A nanobody against a BLUF domain-containing protein from Rhodospirillales

Target, the BLUF domain-containing protein: MFTFDTTSDPFLRMSLTGTVTEDDERSYLEALKQLSERQSPFGLISIIDIESGEVTHETRRAQNMWFKENRAHLAEVCFGLVRVRPKIDPEESDEAFIRAMPFPTRRVAREEDVLPILRDWLELYDNKRGQA

Starting nanobody (VHH): QVQLQESGGGLVQPGGSLRLSCAASGTTIGISFMGWYRQAPGKERELVASIMKSGSTTYAESVEGRFTISRDNVKNTLYLQMNSLKPEDTAMYYCRDAIEQSWGQGTQVTVSS

Modelled complex:
């Protein structure tokens, strides 16, 4: 199941949990389009906890193309990404992913650890723009 | 306890103007990320305008050039000046403090001939 929850705007929440279906993949790509159209600052919460199914190669390709096309815009408006991965091996490195992002990025195991990180990044983001 | 109270909505003709106010207590709007949101019937709530601690502002494309967000830090009040109003601007308008994760009750804006 995919959800895109904007009720905590500017902290936008994407979740892919349980069973991944074709409709979930379409909803995910639509959410990415909404992010690329957004002109105001935002932070991202990405939750992945899949039990069955998988993201197709076609959807992964579309995601990669979207990121490439929108890299400069996301650098301007996204103040950070916190990835929630409850089942990740804590010894597994995330460095390559973090280095690829044009904004602050961090991985956590629990969703309750997210908001303090995003609030700190929002303040840093605002300070940089206030000095410009 | 954060409290946000919107006011200034009403019925106006197309091309008219309104000024919305959001009186805040339990938070300091001058050091927060503040925004105006709106929700039209049958639609999702959308960001209209935002103002950051630094004073930097952003606007939705549909309102840019017509709406102005501002604040009075002495009165602890957020404003939305809405000019050249259109029927498409008809919605319930909400004030939000993003840091405290709080919403106001909303004020109705209706634009019709």
């Amino acid at each position: 199941m995919f959800t895109f929850d904007t009720t905590s705007d500017p902290f936008l929440r994407m979740s892919l949990t349980g069973t991944v279906t074709e409709d979930d993949e379409r909803s995910y790509l639509e959410a990415l389009k909404q992010l690329s159209e957004r002109q105001s600052p935002f932070g991202l919460i990405s939750i992945i906890d899949i039990e069955s199914g998988e993201v197709t190669h076609e959807t992964r390709r579309a995601q990669n193309m979207w990121f490439k096309e929108n890299r400069a815009h996301l650098a301007e408006v996204c103040f950070g990404l916190v990835r929630v991965r409850p089942k990740i091996d804590p010894e597994e490195s995330d460095e390559a992913f973090i280095r690829a992002m044009p904004f602050p990025t961090r991985r956590v195991a629990r969703e309750e650890d997210v908001l303090p990180i995003l609030r700190d990044w929002l303040e840093l983001y605002d300070n940089k723009r206030g000095q410009a | 306890q954060v409290q946000l109270q919107e006011s200034g909505g009403g019925l106006v003709q197309p091309g008219g103007s309104l000024r919305l106010s959001c009186a805040a207590s339990g938070t300091t709007i001058g050091i927060s990320f503040m925004g105006w949101y709106r929700q039209a019937p049958g639609k999702e709530r959308e960001l209209v305008a935002s103002i950051m601690k630094s004073g930097s502002t952003t606007y939705a494309e549909s309102v840019e050039g017509r709406f102005t967000i501002s604040r009075d830090n002495v009165k602890n009040t957020l404003y939305l000046q809405m000019n050249s109003l259109k029927p498409e601007d008809t919605a319930m308008y909400y004030c939000r403090d993003a840091i405290e994760q709080s919403w106001g009750q909303g004020t109705q804006v209706t634009v019709s001939s």

The site combined the target's N-terminal loop around S8, D9 and P10, a second loop at P41, and a C-terminal helix bearing R119, L122, Y125 and D126. In the starting design, the binder's CDR3 residues R96, A98 and Q101 and framework residue Y37 met the N-terminal loop, CDR2 faced the helix and P41, and F33 of CDR1 touched both P10 and L122. Numbering is sequential along each chain and follows no antibody scheme.

All structures and binding outcomes here were computed, and none has experimental support. Each mutant was made from the incumbent, the best design up to that point, and compared with it.

1. Benchmarked against the starting design, the K53E and S56D mutant ranked far lower for predicted binding. In CDR2, the backbone of K53 had hydrogen-bonded to target D126, while S56 had only grazed target R129. The mutant could not be placed reliably, so its contacts were unknown. Repulsion between the new carboxylates and the target's acidic E123 and D126 was a plausible cause.

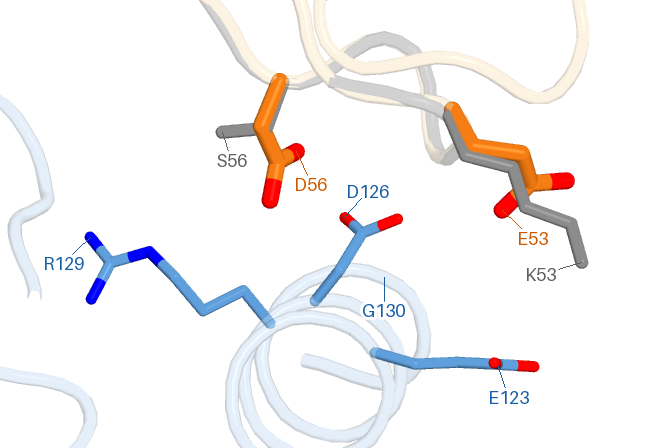
Edits K53E and S56D laid onto the earlier pose, with old side chains gray, new ones orange, and target E123, D126, R129 and G130 blue. Each close-up shows one of several predicted models, with close polar atoms joined by dashes; the text goes by what most predictions agree on, which may be fewer bonds.

2. The S54N and I99E mutant was predicted to bind more weakly than the incumbent. S54 of CDR2 had hydrogen-bonded to target D126 through backbone and hydroxyl, and the backbone of I99 in CDR3 had bonded to target R119. No dependable complex emerged. The longer asparagine may have upset the fit to D126, although its effect could not be separated from that of the glutamate.

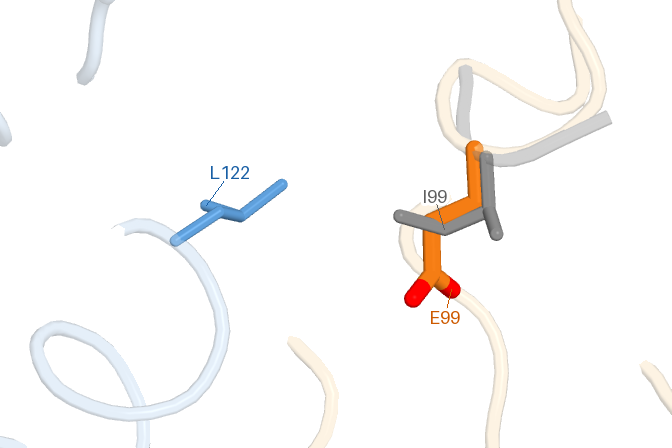
Edit I99E laid onto the earlier pose, beside target L122.

3. After F33Y, the binder showed a large gain in predicted affinity, and this mutant became the incumbent. The CDR1 tyrosine lay against target P10 and L122, as the phenylalanine had, a ring being well suited to those nonpolar side chains. Elsewhere, binder M52 gained packing against target P41, and binder R96 lost its packing against target S8. The added hydroxyl made no identified hydrogen bond, so the contacts did not explain the size of the gain.

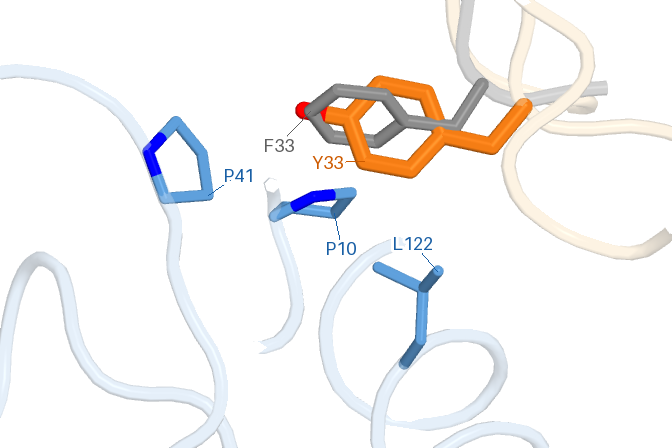
Edit F33Y with target P10, P41 and L122.

4. The modelled interaction of the Y33R and A98R mutant lost much strength against the incumbent. Binder Y33 had covered target P10 and L122, and A98 of CDR3 had also rested on P10. The mutant had no well-defined binding mode. Long, charged side chains were probably poor substitutes for a ring and a methyl group on this nonpolar patch.

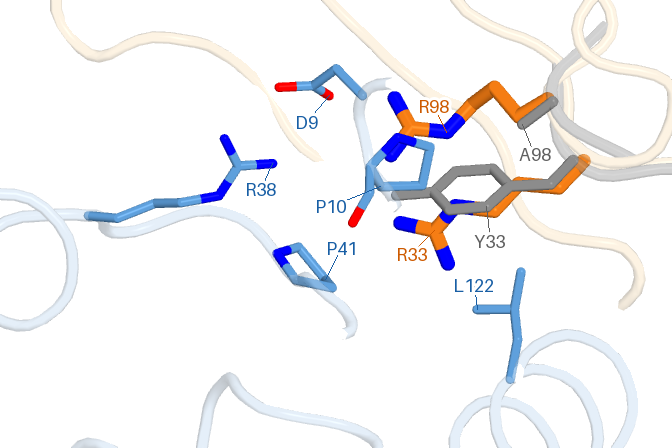
Edits Y33R and A98R laid onto the earlier pose, with target D9, P10, R38, P41 and L122.

5. Carrying S54D and I99K, the computed complex appeared far less stable than the incumbent. Binder S54 had bonded to target D126, while binder I99 had both bonded to and packed against target R119. The new arrangement was uncertain, but in the old one each edit would have brought like charges together, aspartate by D126 and lysine by R119. Either could have contributed.

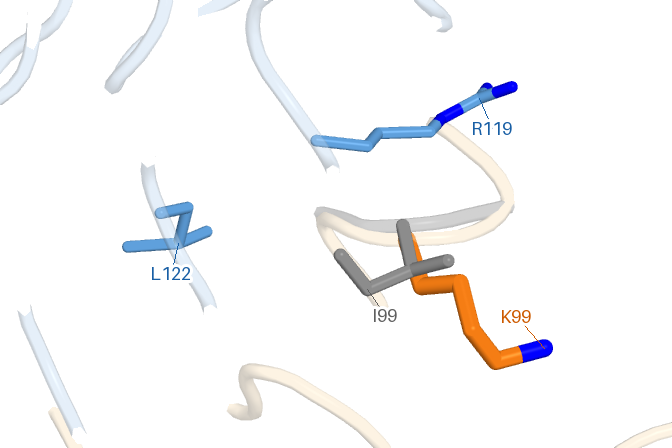
Edit I99K laid onto the earlier pose, with target R119 and L122.

6. K53Y and R96G, when placed in the incumbent, shifted predicted binding sharply for the worse. Binder K53 had formed a salt bridge with target E123; tyrosine lost it but kept the backbone bond to target D126. In CDR3, glycine gave up the bond from R96 to the backbone of target D9. Binder Y37 also lost its bond to D9, and binder T58 its packing against target S40. New framework contacts, from R45 to target T7 and from L47 to target D9, evidently did not compensate. Removing positive charges beside acidic target residues was a likely cost.

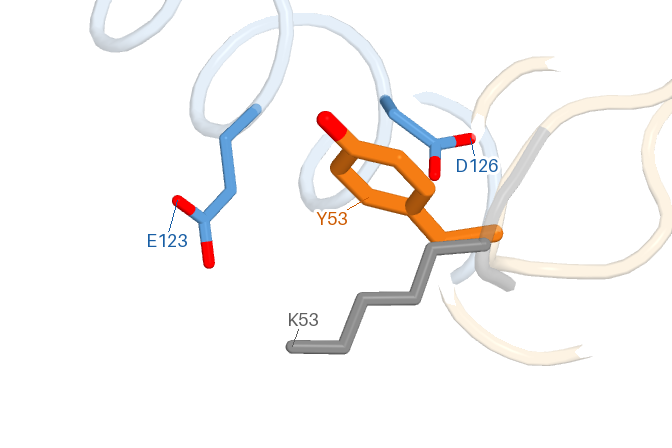
Edit K53Y with target E123 and D126.

7. Benchmarked against the incumbent, the S56T mutant ranked about equally for predicted binding and was not kept. The CDR2 serine had only brushed target D126 and R129, and threonine did the same while also skimming G130. An extra methyl group apparently left the side chain too short to engage the helix.

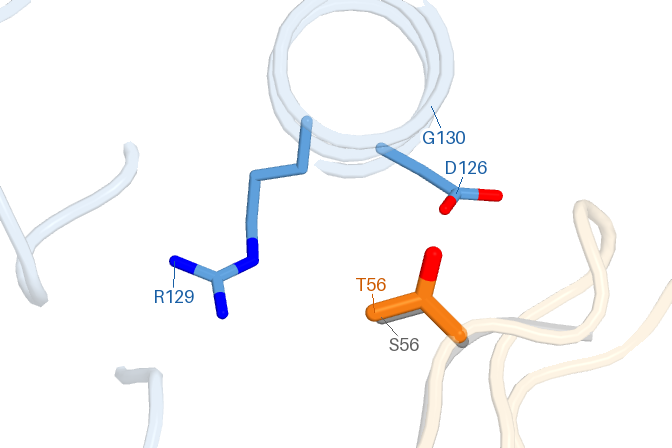
Edit S56T with target D126, R129 and G130.

8. T58A was weaker than the incumbent in predicted binding. This CDR2 threonine had lain against target S40 and P41, whereas alanine reached only S40. Binder I99 also lost its packing against target R119. The result suggested that position 58 needed enough bulk to reach the proline ring.

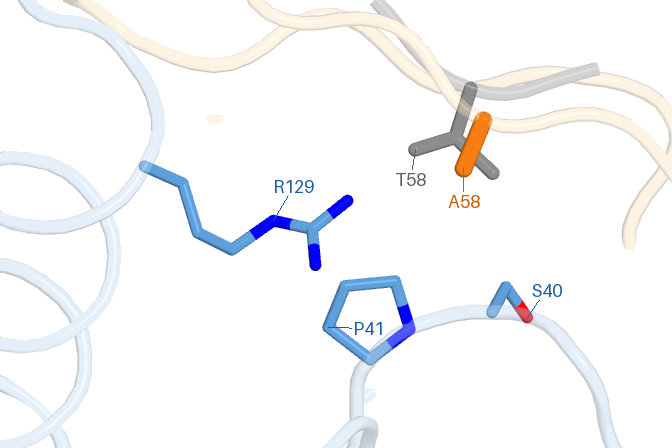
Edit T58A with target S40, P41 and R129.

9. After M52F and S56R, the binder showed a gain in predicted affinity, and both CDR2 edits were carried forward. Phenylalanine kept methionine's contacts with target Y125 and D126 and exchanged P41 for L122, placing a flat ring along the helix. Arginine reached where serine had hardly touched, forming a salt bridge with target D126 and lying against target R129 despite their like charges. These gains seemed to outweigh the loss of binder K53's backbone bond to D126 and of binder T58's contact with target S40. Neither edit could be credited alone.

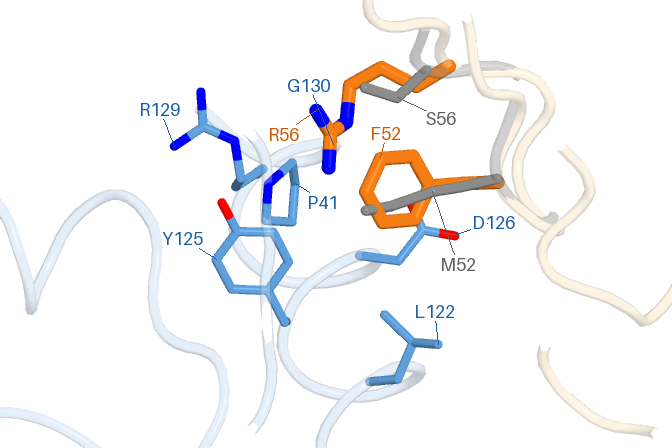
Edits M52F and S56R with target P41, L122, Y125, D126, R129 and G130.

10. The modelled interaction of the I31N and T58L mutant gained strength, making it the new incumbent. Position 31 in CDR1 had no persistent target contact before or after. Leucine at 58 rested on target P41, as threonine had, and may have offered the proline a better nonpolar surface. The unchanged partners left that uncertain, and an indirect contribution from N31 remained possible.

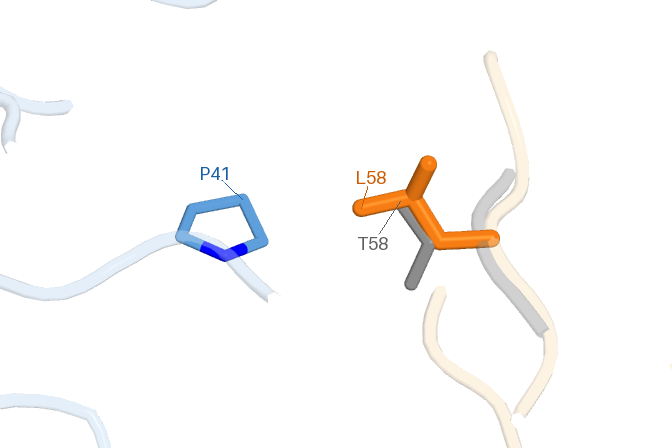
Edit T58L with target P41.

11. Carrying S54L and R56Y, the computed complex appeared far less stable than the incumbent. Binder S54 and R56 had converged on target D126, the serine through hydrogen bonds and the arginine through a salt bridge and a bond to its backbone. No trustworthy pose was found for the mutant. Leucine lacked the hydroxyl and tyrosine the charge, which probably left the aspartate poorly partnered.

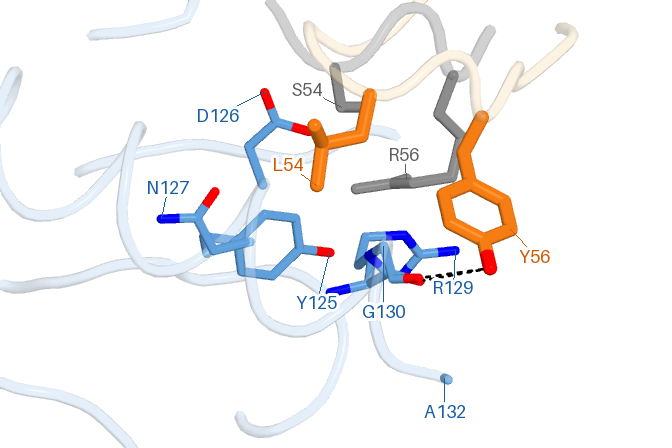
Edits S54L and R56Y with target Y125, D126, N127, R129, G130 and A132.

12. F52L and K53H, when placed in the incumbent, caused a large unfavorable shift in predicted binding. Binder F52 had spanned target L122, Y125 and D126, and binder K53 had paired with target E123. The mutant's contacts could not be established. Leucine offered less surface than the ring, and histidine, shorter than lysine and mostly neutral, was unlikely to sustain the salt bridge.

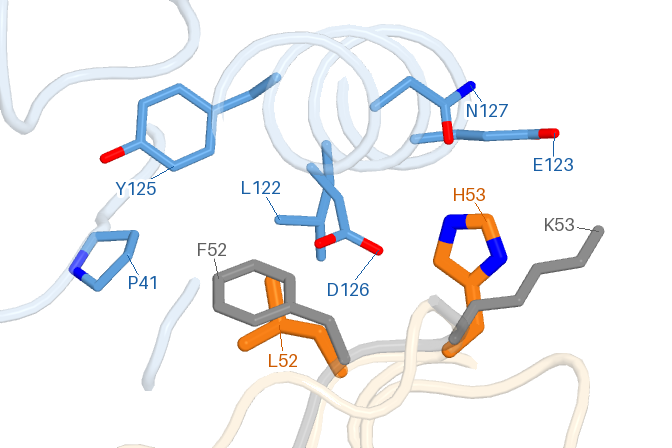
Edits F52L and K53H with target P41, L122, E123, Y125, D126 and N127.

13. Benchmarked against the incumbent, the mutant with S54N alone ranked far lower for predicted binding. Serine's backbone and hydroxyl had bonded to target D126, and with asparagine no reliable complex was obtained. This isolated position 54 as sensitive. Since asparagine can also donate hydrogen bonds, serine's small size and geometry probably mattered more than polarity alone.

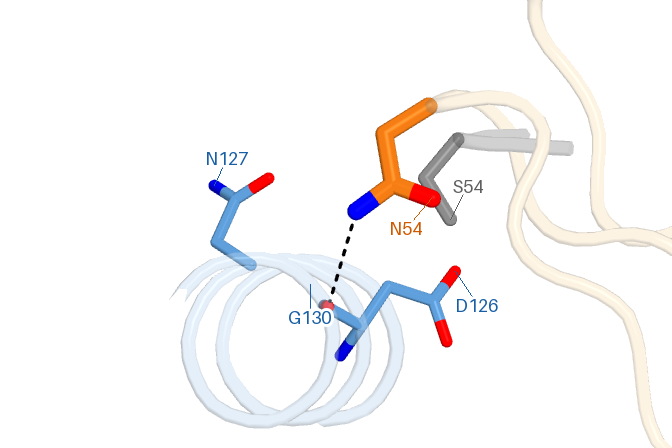
Edit S54N with target D126, N127 and G130.

14. The S54Y and R56K mutant was predicted to bind far more weakly than the incumbent. Both edits altered the binder residues gripping target D126, and the resulting pose was unresolved. Lysine retained the charge but lacked arginine's broad hydrogen-bonding group. Given the result for S54N, a bulky tyrosine at 54 might have sufficed for the loss, so lysine could not be judged separately.

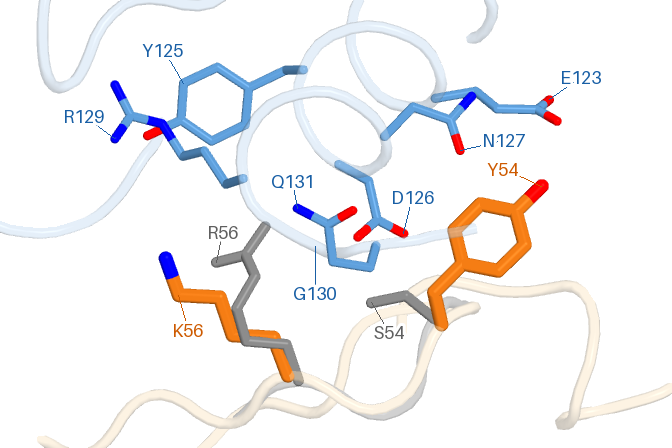
Edits S54Y and R56K with target E123, Y125, D126, N127, R129, G130 and Q131.

15. After A98P, the binder showed a large loss in predicted affinity relative to the incumbent. Proline kept alanine's contact with target P10 and added target F11, but binder Q101 lost both its own packing against F11 and its hydrogen bond to target S8. Proline restricts the backbone and lacks an amide hydrogen, so it may have reshaped CDR3 at the expense of Q101.

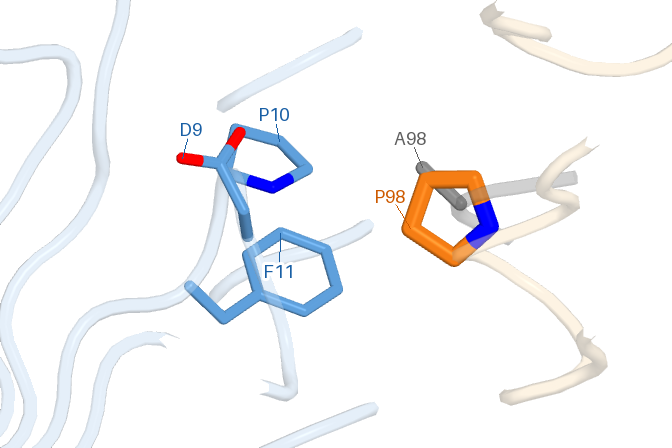
Edit A98P with target D9, P10 and F11.

16. The modelled interaction of the Y33F and F52M mutant, which restored the starting residues at both positions, lost much strength against the incumbent. Binder F33 kept target L122 but left P10, while binder M52 kept target Y125 and D126 but left L122. Binder R96 and Q101 lost packing against target S8 and L115, respectively, and framework W103 lost its bond to the backbone of target T7. Together, Y33 and F52 seemed to have helped seat the wider interface.

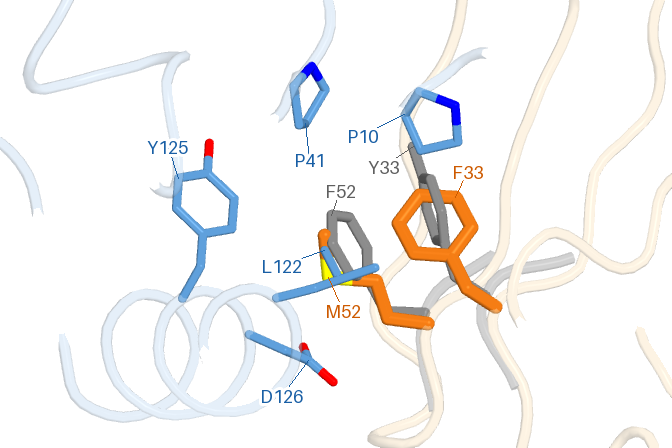
Edits Y33F and F52M with target P10, P41, L122, Y125 and D126.

17. Carrying L58F and I99G, the computed complex appeared far less stable than the incumbent. Phenylalanine extended leucine's contact with target P41 to Q39 and S40. Glycine, however, lost isoleucine's packing and backbone bond with target R119, and binder Q101 let go of target S8 and F11. Added contacts from binder Y37, F52 and A98, to target D9, P41 and F11 respectively, did not rescue the mutant. A loosened CDR3 was a reasonable explanation, although the ring at 58 could have shared the blame.

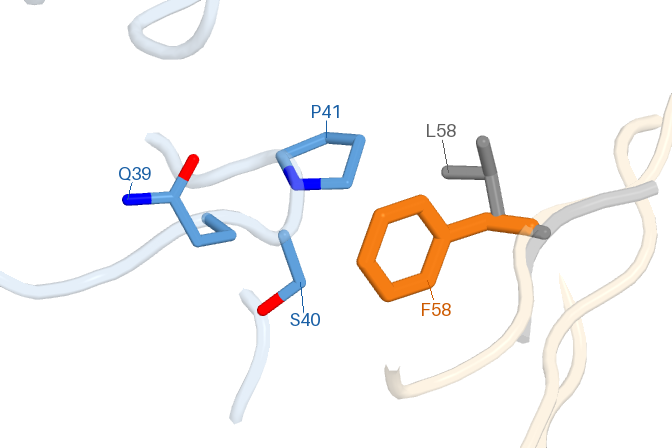
Edit L58F with target Q39, S40 and P41.

18. Q101R, when placed in the incumbent, shifted predicted binding strongly for the worse. The CDR3 glutamine had hydrogen-bonded to target S8 and lain against target F11 and L115. Arginine retained only the L115 contact and brought its charge close to target R119. Lost contacts and repulsion probably acted together.

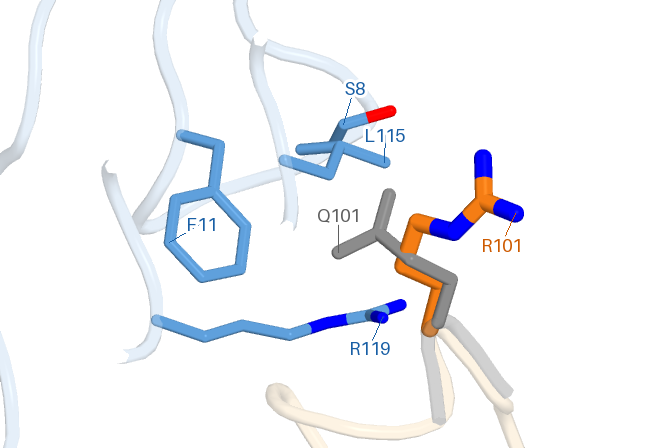
Edit Q101R with target S8, F11, L115 and R119.

The best design overall was mutant 10, which carried I31N, F33Y, M52F, S56R and T58L. It ranked far above the starting design in predicted binding, and its interface was modelled with confidence.

Final nanobody: QVQLQESGGGLVQPGGSLRLSCAASGTTIGNSYMGWYRQAPGKERELVASIFKSGRTLYAESVEGRFTISRDNVKNTLYLQMNSLKPEDTAMYYCRDAIEQSWGQGTQVTVSS

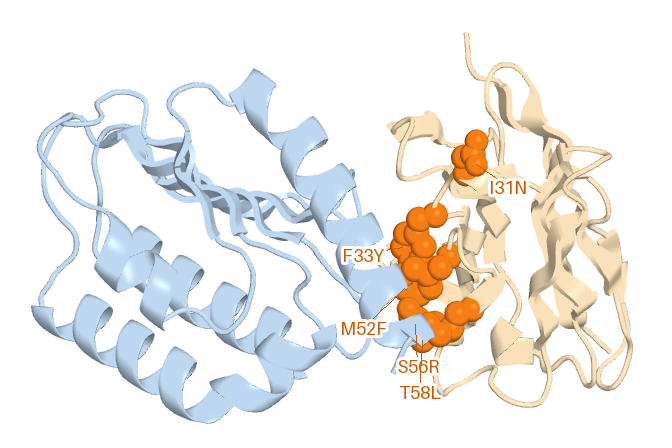
The whole final complex, with the target pale blue, the binder pale orange, and side chains that differ from the start as orange spheres.

Against this target, the predictions favored an aromatic center, with binder Y33 over target P10 and L122 and binder F52 along target L122, Y125 and D126. Of the retained edits, only F33Y was shown to help on its own. The acidic face of the target helix was best served by a small hydroxyl at binder position 54 and by long positive side chains, K53 for target E123 and R56 for target D126. Binder position 58 needed to reach target P41, as leucine did.

The predictions also favored leaving CDR3 as it began, with R96 bonded to the backbone of target S8 and D9, a small A98 on target P10, I99 against target R119, and a neutral Q101 among target S8, F11 and L115. Framework Y37 and W103 added hydrogen bonds to the target's N-terminal loop. Disfavored mutants included those with acidic residues facing target E123 and D126, larger residues at binder position 54, arginines over target P10, proline or glycine at the CDR3 contacts, or positive charge near target R119, though many of these edits were tested only in pairs. A nearby like charge was tolerated at binder R56, where it came with a salt bridge, whereas extra packing did not rescue mutants that had lost established CDR3 hydrogen bonds.